# Design review: nanobody variants against a Cyclobacteriaceae 8-oxo-dGTP diphosphatase

Target, the 8-oxo-dGTP diphosphatase: MCNTLQVVCAIIVQNNRVLCAQRAENMSLPLKWEFPGGKIEPGESPENCLKREIKEELNLFIEVGKRLKSNVHTYGEGRQIELIPFLARIKGGDLQVREHKQVIWKGFHDLKNLDWAEADIPIMRVFVKNHSQIE

Binder, the starting nanobody (VHH): QLQLVESGGGLVQAGGSLRLSCTASGSPFVMGWFRQGPGKEREFVAVIYWDSGTTYYVDSVKGRFTISRDNAKNTLYLQMNSLKSEDTAVYYCAAYVSSYYDDAYWGKGTRVTVSS

Backbone model:
Amino acid sequence: MCNTLQVVCAIIVQNNRVLCAQRAENMSLPLKWEFPGGKIEPGESPENCLKREIKEELNLFIEVGKRLKSNVHTYGEGRQIELIPFLARIKGGDLQVREHKQVIWKGFHDLKNLDWAEADIPIMRVFVKNHSQIE
Amino acid sequence: QLQLVESGGGLVQAGGSLRLSCTASGSPFVMGWFRQGPGKEREFVAVIYWDSGTTYYVDSVKGRFTISRDNAKNTLYLQMNSLKSEDTAVYYCAAYVSSYYDDAYWGKGTRVTVSS
Repeated sequence: MCNTLQVVCAIIVQNNRVLCAQRAENMSLPLKWEFPGGKIEPGESPENCLKREIKEELNLFIEVGKRLKSNVHTYGEGRQIELIPFLARIKGGDLQVREHKQVIWKGFHDLKNLDWAEADIPIMRVFVKNHSQIE
Repeated sequence: QLQLVESGGGLVQAGGSLRLSCTASGSPFVMGWFRQGPGKEREFVAVIYWDSGTTYYVDSVKGRFTISRDNAKNTLYLQMNSLKSEDTAVYYCAAYVSSYYDDAYWGKGTRVTVSS
């Protein structure tokens, strides 16, 4: 039986830009870029997990929107993970970078230029495909 | 459960070189070096992604330090050239085996002293 670790992440969109977070040097996957989020804890809904993680990491209150197609990835000899993305909007709070090295707002066409964590790459690419031609 | 053993520290004159080694008891995904100088917080020095060989360095050591690995020996290296007194610190080997446990394994450290 395969045990897959479930991780949620937020694609936070504001003013046609996406909030991207760079992992700190002392974190696993150091200095890779990611959509911010975290592990689902026992008994926690994915939506509540995401709200909790974004508040803890960035001091933001988000409205969690549409769940998008997940990506399953294995890093090294670790457990398989399922990265589950949600669209999200900021509802409040003052952005404070508490755990990441930095965050940036990127235009949709510039997302591919970051050094993404491998699990995030398929999610970023699908997002760009679905949003790059909107006029 | 993952054990990390550093070696290679010592006393060296400014401008000199040292090579640090760190042997891992298992199969790392990412390994790196951190250091803690007297009265300072532990700081990042360099990291290498084990399979791809991708490296990152703190700006203050770029061009002087080279991180590398030997997969056959499960050994991480840090070649330190053009050493400065500000490089004096205890150097710690770190290893990550899974991106989502967030726990690093740490060695006990090896001391590097750069005399002027």

Numbering is sequential along each chain and follows no antibody scheme. The site centered on the target's E25–P30 loop and the adjoining strand residues L31 and K32. Binder V30, F34, F44, V47, Y49, Y56 and Y96 lined this stretch, with Y56 also reaching target D115. Binder F29 and S99 lay against target L29 and Y75, binder Y100 met the nonpolar target residues L5, V7 and I81, and binder Y101 touched target R79.

All structures and binding effects were computed predictions, not measurements. Each trial was compared with the baseline, meaning the best design up to that point.

## Trial 1: D51E and Y101D

Binder D51 had no consistent target contact, while Y101 leaned on target R79 and hydrogen-bonded to it. With both replaced, the design was far superior by the score and became the baseline.

Binder D101 formed a salt bridge with target R79, and binder E51 found no steady partner. Binder S98 gained a hydrogen bond to target R79, and binder Y100 traded target V7 for A119. Pairing a carboxylate with arginine plausibly helped, but neither replacement was tested alone.

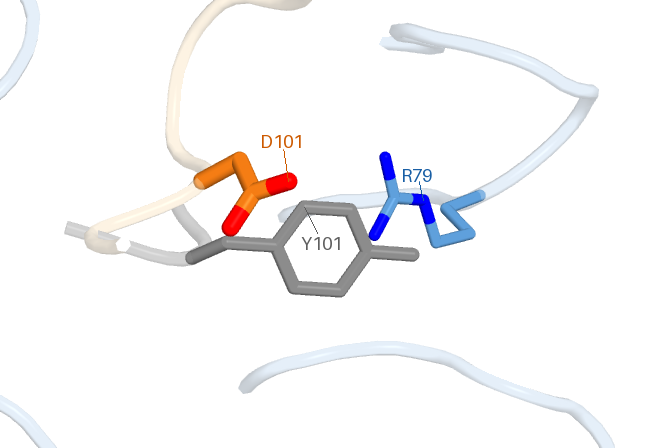
Y101D beside target R79, with the old binder overlaid on the new pose, the old side chain gray, the new one orange and the target blue. Each close-up shows one of several predicted models, with close polar atoms joined by dashes; some don't hold up in repeat predictions, and the text doesn't count them.

## Trial 2: Y49E and Y100L

Binder Y49 rested on target L29, P30 and K32 and hydrogen-bonded to the P30 backbone. Binder Y100 touched target L29, H73, Y75, I81 and A119, bonding to the A119 backbone. The variant was far inferior by the score.

It could not be placed reliably on the target. Losing two aromatic rings and their hydroxyls probably cost both packing and polar contacts, in unknown shares.

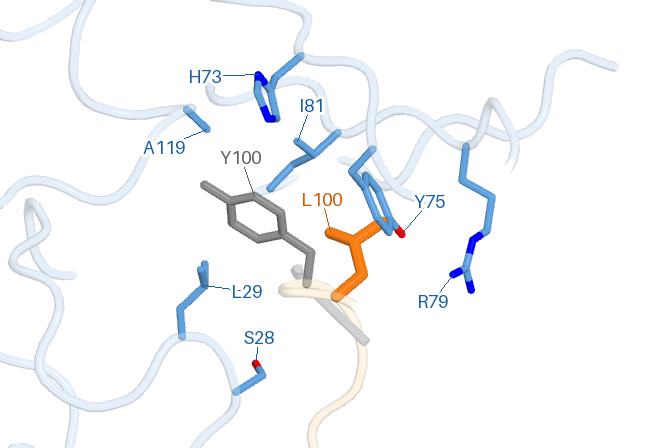
Y100L overlaid on the earlier pose, near target L29, H73, Y75, I81 and A119.

## Trial 3: V30W and Y49W

Both binder residues lay against target P30, and binder Y49 also covered target L29 and K32. By the score, the double tryptophan was far inferior to the baseline.

No dependable complex emerged. Two bulky indoles may have crowded the same proline, although either alone could have been responsible.

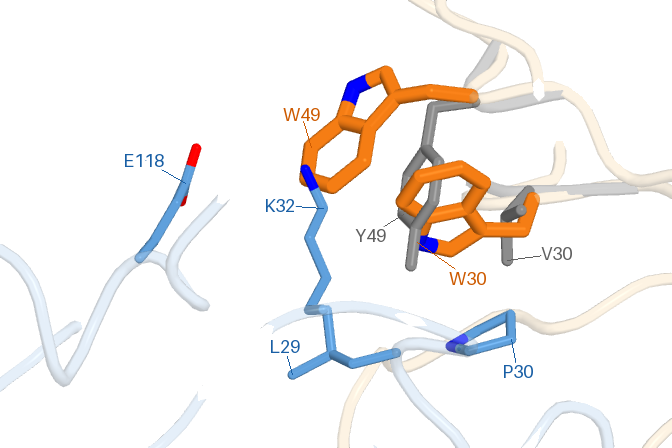
V30W and Y49W overlaid on the earlier pose, with target L29, P30, K32 and E118.

## Trial 4: Y56K

Binder Y56 sat against target L31 and hydrogen-bonded to target D115. This single replacement proved far inferior by the score.

The binding mode was too uncertain to assign contacts. Lysine could in principle pair with the aspartate, but a flexible, charged chain was probably a poor substitute for a ring that covered a leucine while holding its hydroxyl in place.

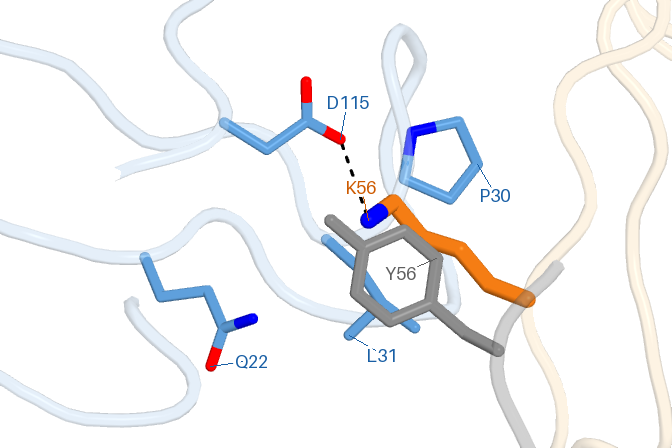
Y56K with target Q22, P30, L31 and D115.

## Trial 5: P28T

Binder P28 made no lasting contact with the target. Threonine was superior by the score and was carried forward.

Binder T28 had no steady contact either, but binder D101 gained a backbone hydrogen bond to target S28. Removing proline's constraint may have let the binder's loops settle differently, though the local contacts did not explain the gain.

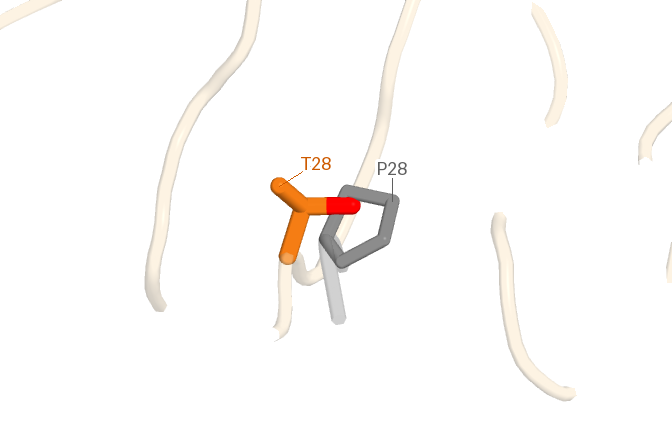
P28T, with no target residue near enough to be drawn.

## Trial 6: S99P

In the baseline, binder S99 touched only target L29. The proline variant became the new baseline, being superior by the score.

The pose shifted, and binder P99 and F29 both lay against target L29, Y75 and R79. Binder V47 regained target P30, which it had left in trial 1, while binder Y100 moved off target H73 and Y75. Proline's ring probably supplied nonpolar surface and may have stiffened the loop in a useful shape.

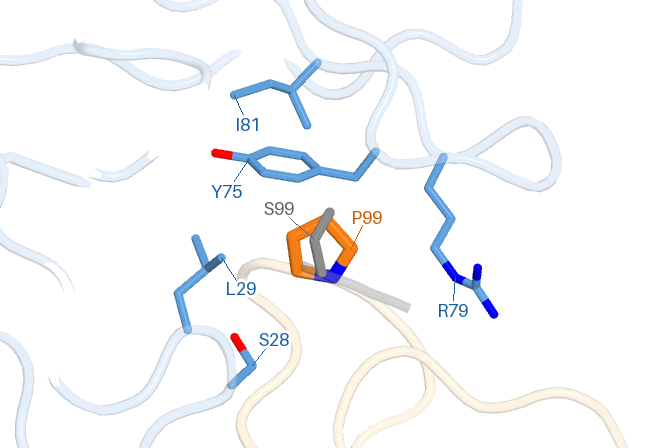
S99P with target S28, L29, Y75, R79 and I81, the old binder overlaid on the new pose.

## Trial 7: Y100I

Binder Y100 now nestled among target L5, V7, R23, L29, K39 and I81, with backbone hydrogen bonds to target S28 and K39. Isoleucine was far inferior by the score.

Binder I100 reached only target L5, R79 and I81, and those hydrogen bonds were absent at this position. The shorter, branched side chain apparently could not span the same surface, suggesting that hydrophobicity alone was insufficient.

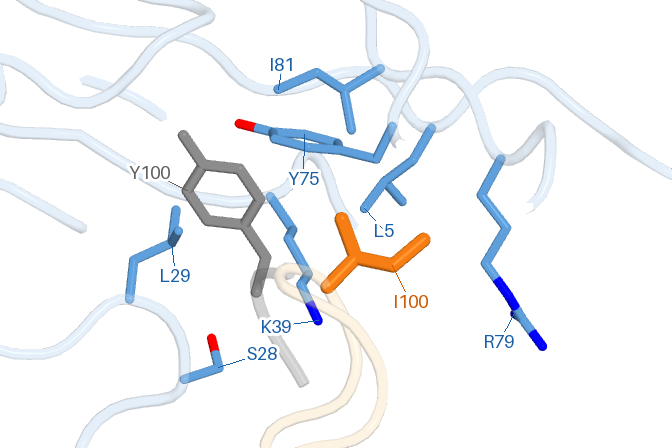
Y100I among target L5, S28, K39, R79 and I81.

## Trial 8: Y56M and Y96I

Binder Y56 covered target L31 and hydrogen-bonded to target K32 and D115. Binder Y96 ran along target N26, M27 and S28, bonding to the N26 backbone. Together the replacements gave a design far inferior by the score.

No trustworthy pose was obtained. Neither new side chain has a ring or hydroxyl, a likely handicap along this partly polar stretch, but their effects could not be separated.

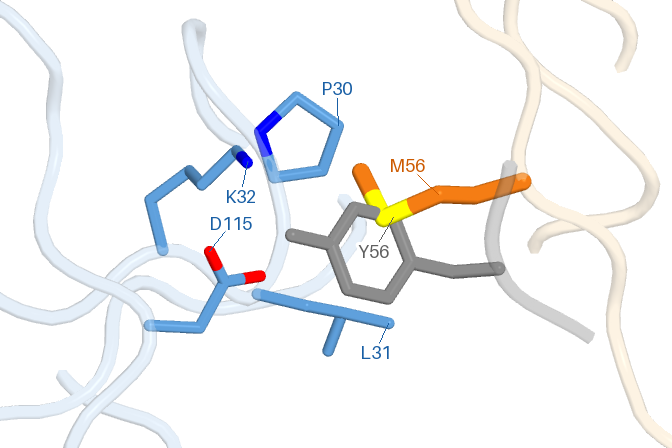
Y56M with target P30, L31, K32 and D115.

## Trial 9: Y100W

The tyrosine at binder position 100 spanned target L5, V7, L29 and I81 as well as R23 and K39. By the score, tryptophan was far inferior.

Binder W100 kept target L5, I81 and the backbone bond to K39, but lay against target Y75 and R79 in place of V7, R23 and L29. Taken with the isoleucine result, this suggested that the site favored tyrosine's particular shape over mere bulk or aromaticity.

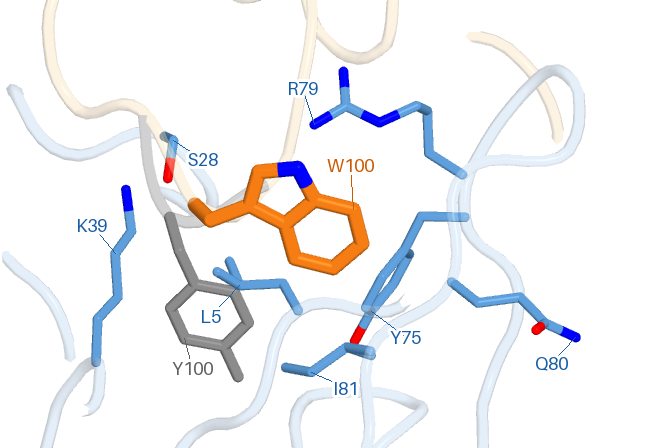
Y100W among target L5, K39, Y75, R79 and I81.

## Trial 10: V30L

Binder V30 touched target P30. Leucine, just one carbon larger, was far inferior by the score.

Binder L30 kept that contact and added target S28, but binder Y49 lost its packing against target P30 and its hydrogen bonds to the target's L29 and P30 backbone. The longer side chain seemingly gained its contact at the expense of a more valuable neighbor.

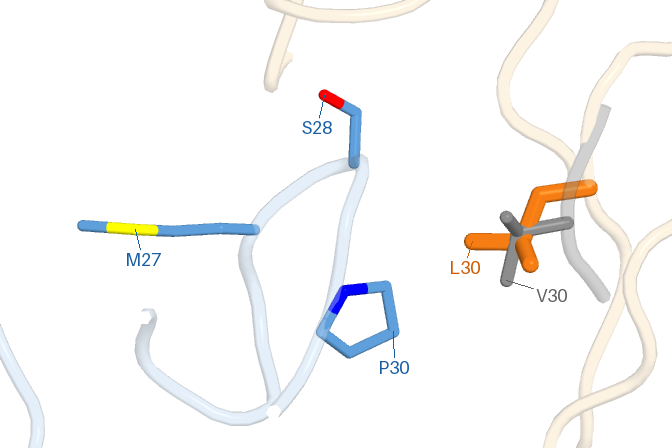
V30L beside target M27, S28 and P30.

## Trial 11: V30S and Y96L

Binder V30 met target P30, while binder Y96 held target N26 through S28 on the same loop. The pair of replacements was far inferior by the score.

The nanobody's placement was uncertain. Serine offers less nonpolar surface than valine, and leucine lacks tyrosine's hydrogen-bonding hydroxyl, so either could have spoiled the fit to the loop.

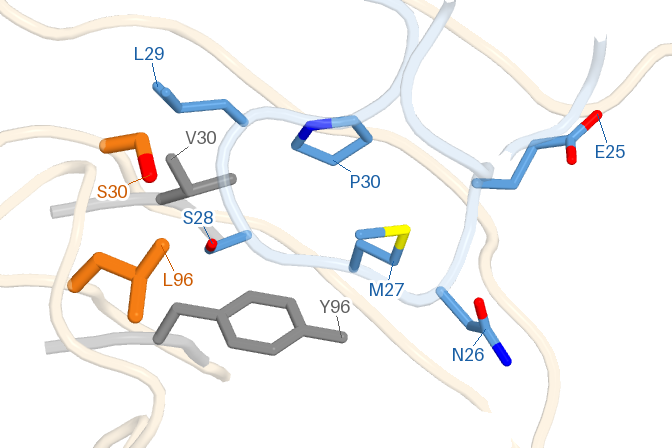
V30S and Y96L along target residues E25 through P30.

## Trial 12: D102W

Binder D102 formed a salt bridge with target R23, touched target M27 and hydrogen-bonded to both the backbone and side chain of target S28. The replacement left the design far inferior by the score.

Binder W102 touched only target K39. An indole cannot reproduce a compact carboxylate's charge pairing and hydrogen bonds, and the loss of that network was the likely cause.

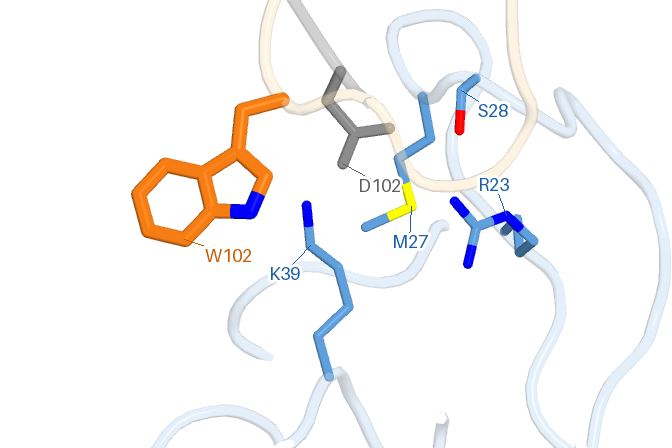
D102W with target R23, M27, S28 and K39.

## Trial 13: V30F and D102W

Binder V30 rested on target P30, and binder D102 linked target R23, M27 and S28. This combination was also far inferior by the score.

It yielded no reliable arrangement of the two proteins. Because D102W had been costly alone, the trial said little about phenylalanine at binder position 30.

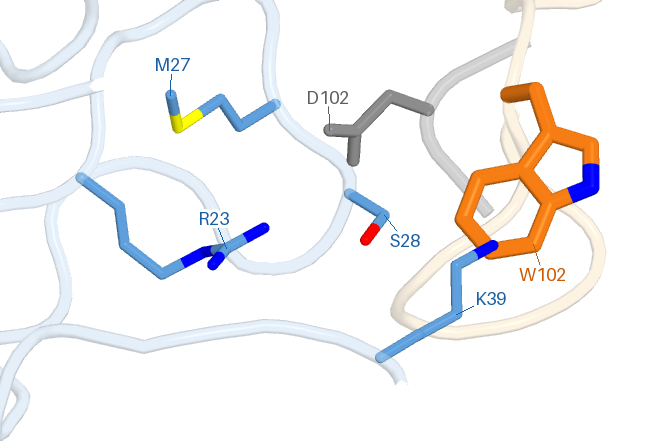
D102W overlaid on the earlier pose, with target R23, M27, S28 and K39.

## Trial 14: F29Y and Y96K

Binder F29 contacted target L29, Y75 and R79, while binder Y96 lined target N26 through S28. By the score, the resulting design was far inferior.

In a shifted pose, binder Y29 retained only target L29, and binder K96 merely grazed the loop, without the bond to target N26. Both positions lost contacts, so neither could be singled out, though every variant lacking binder Y96 had fared poorly.

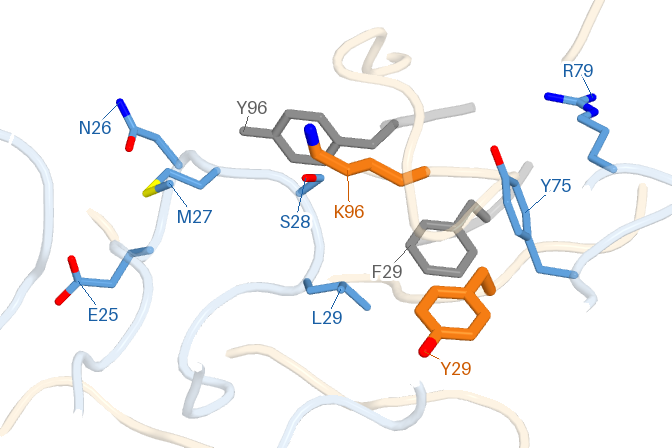
F29Y and Y96K with target E25 through L29, Y75 and R79.

## Trial 15: S27R

Binder S27 hydrogen-bonded to target E77 and R79. Arginine was about level with it by the score, and the baseline kept serine.

Binder R27 lay against target E77 and formed a salt bridge with it, but the bond to target R79 disappeared, as did binder F29's contact there. The gains and losses may simply have offset each other.

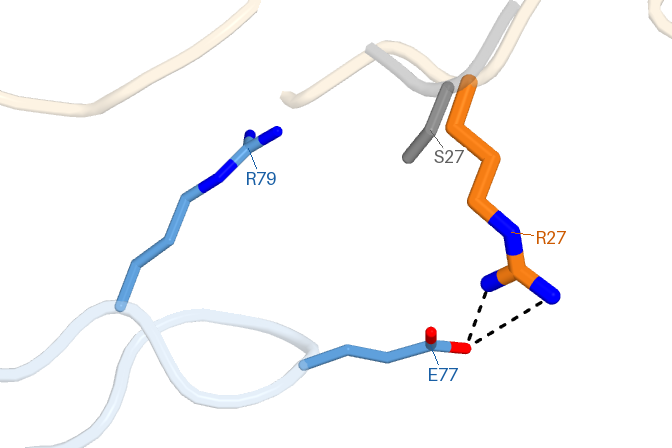
S27R near target E77 and R79.

## Trial 16: Y49A

Binder Y49 covered target L29, P30 and K32 and hydrogen-bonded to the backbone of the first two. Trimming it to alanine was far inferior by the score.

Binder A49 had no persistent target contact. Some contacts appeared elsewhere, but binder F44 lost target L31, binder Y56 lost its bond to target K32, and binder Y100 lost target L5. The tyrosine probably both gripped the loop and helped orient the nanobody.

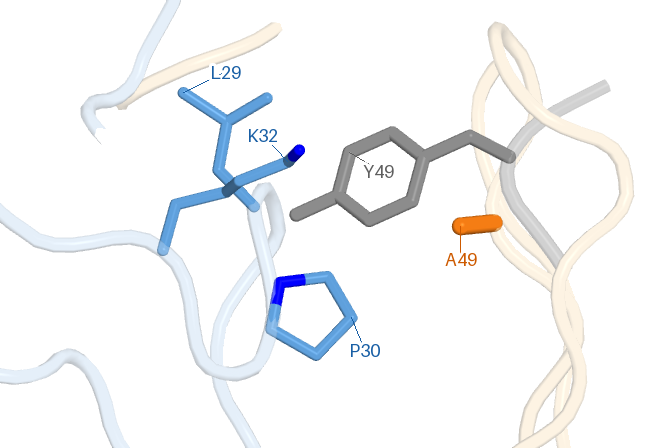
Y49A beside target L29, P30 and K32.

## The combined design: P28T, D51E, S99P and Y101D

The best design was the baseline set in trial 6. It was far superior to the start by the score, and its interface was predicted with confidence.

Its sequence: QLQLVESGGGLVQAGGSLRLSCTASGSTFVMGWFRQGPGKEREFVAVIYWESGTTYYVDSVKGRFTISRDNAKNTLYLQMNSLKSEDTAVYYCAAYVSPYDDDAYWGKGTRVTVSS

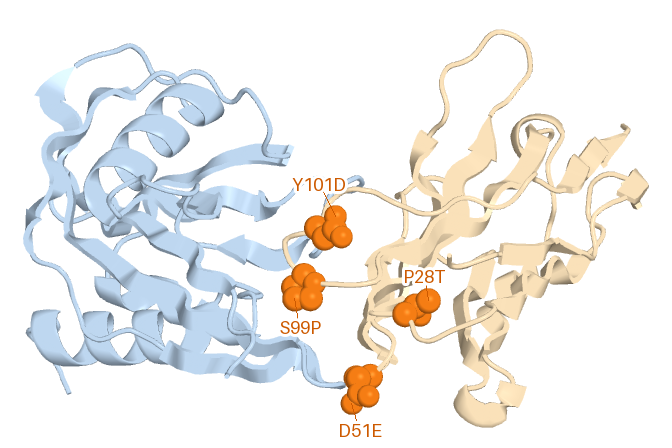
The whole final complex, with the target pale blue, the binder pale orange and the side chains from P28T, D51E, S99P and Y101D as orange spheres.

## What this target wants from a binder

The predictions favored tyrosines along the target's E25–K32 stretch, where binder Y49, Y56 and Y96 each combined packing with hydrogen bonds. Single replacements supported this for Y49 and Y56, whereas Y96 was changed only in pairs. Target P30 was best served by a compact valine at binder position 30.

In the binder's 99–102 loop, the predictions favored proline at 99 against target L29, Y75 and R79, tyrosine at 100 across target L5, V7 and I81, and aspartate at 102 facing target R23 and S28. Threonine was preferred to proline at binder position 28. Binder E51 and D101 were supported only as a pair: in the final model, D101 no longer formed its salt bridge, and E51 sat near the like charge of target E77.

The predictions argued against removing the interface tyrosines, enlarging binder position 30, or putting tryptophan at 100 or 102. Added bulk or a new salt bridge brought no predicted benefit when it displaced existing hydrogen bonds.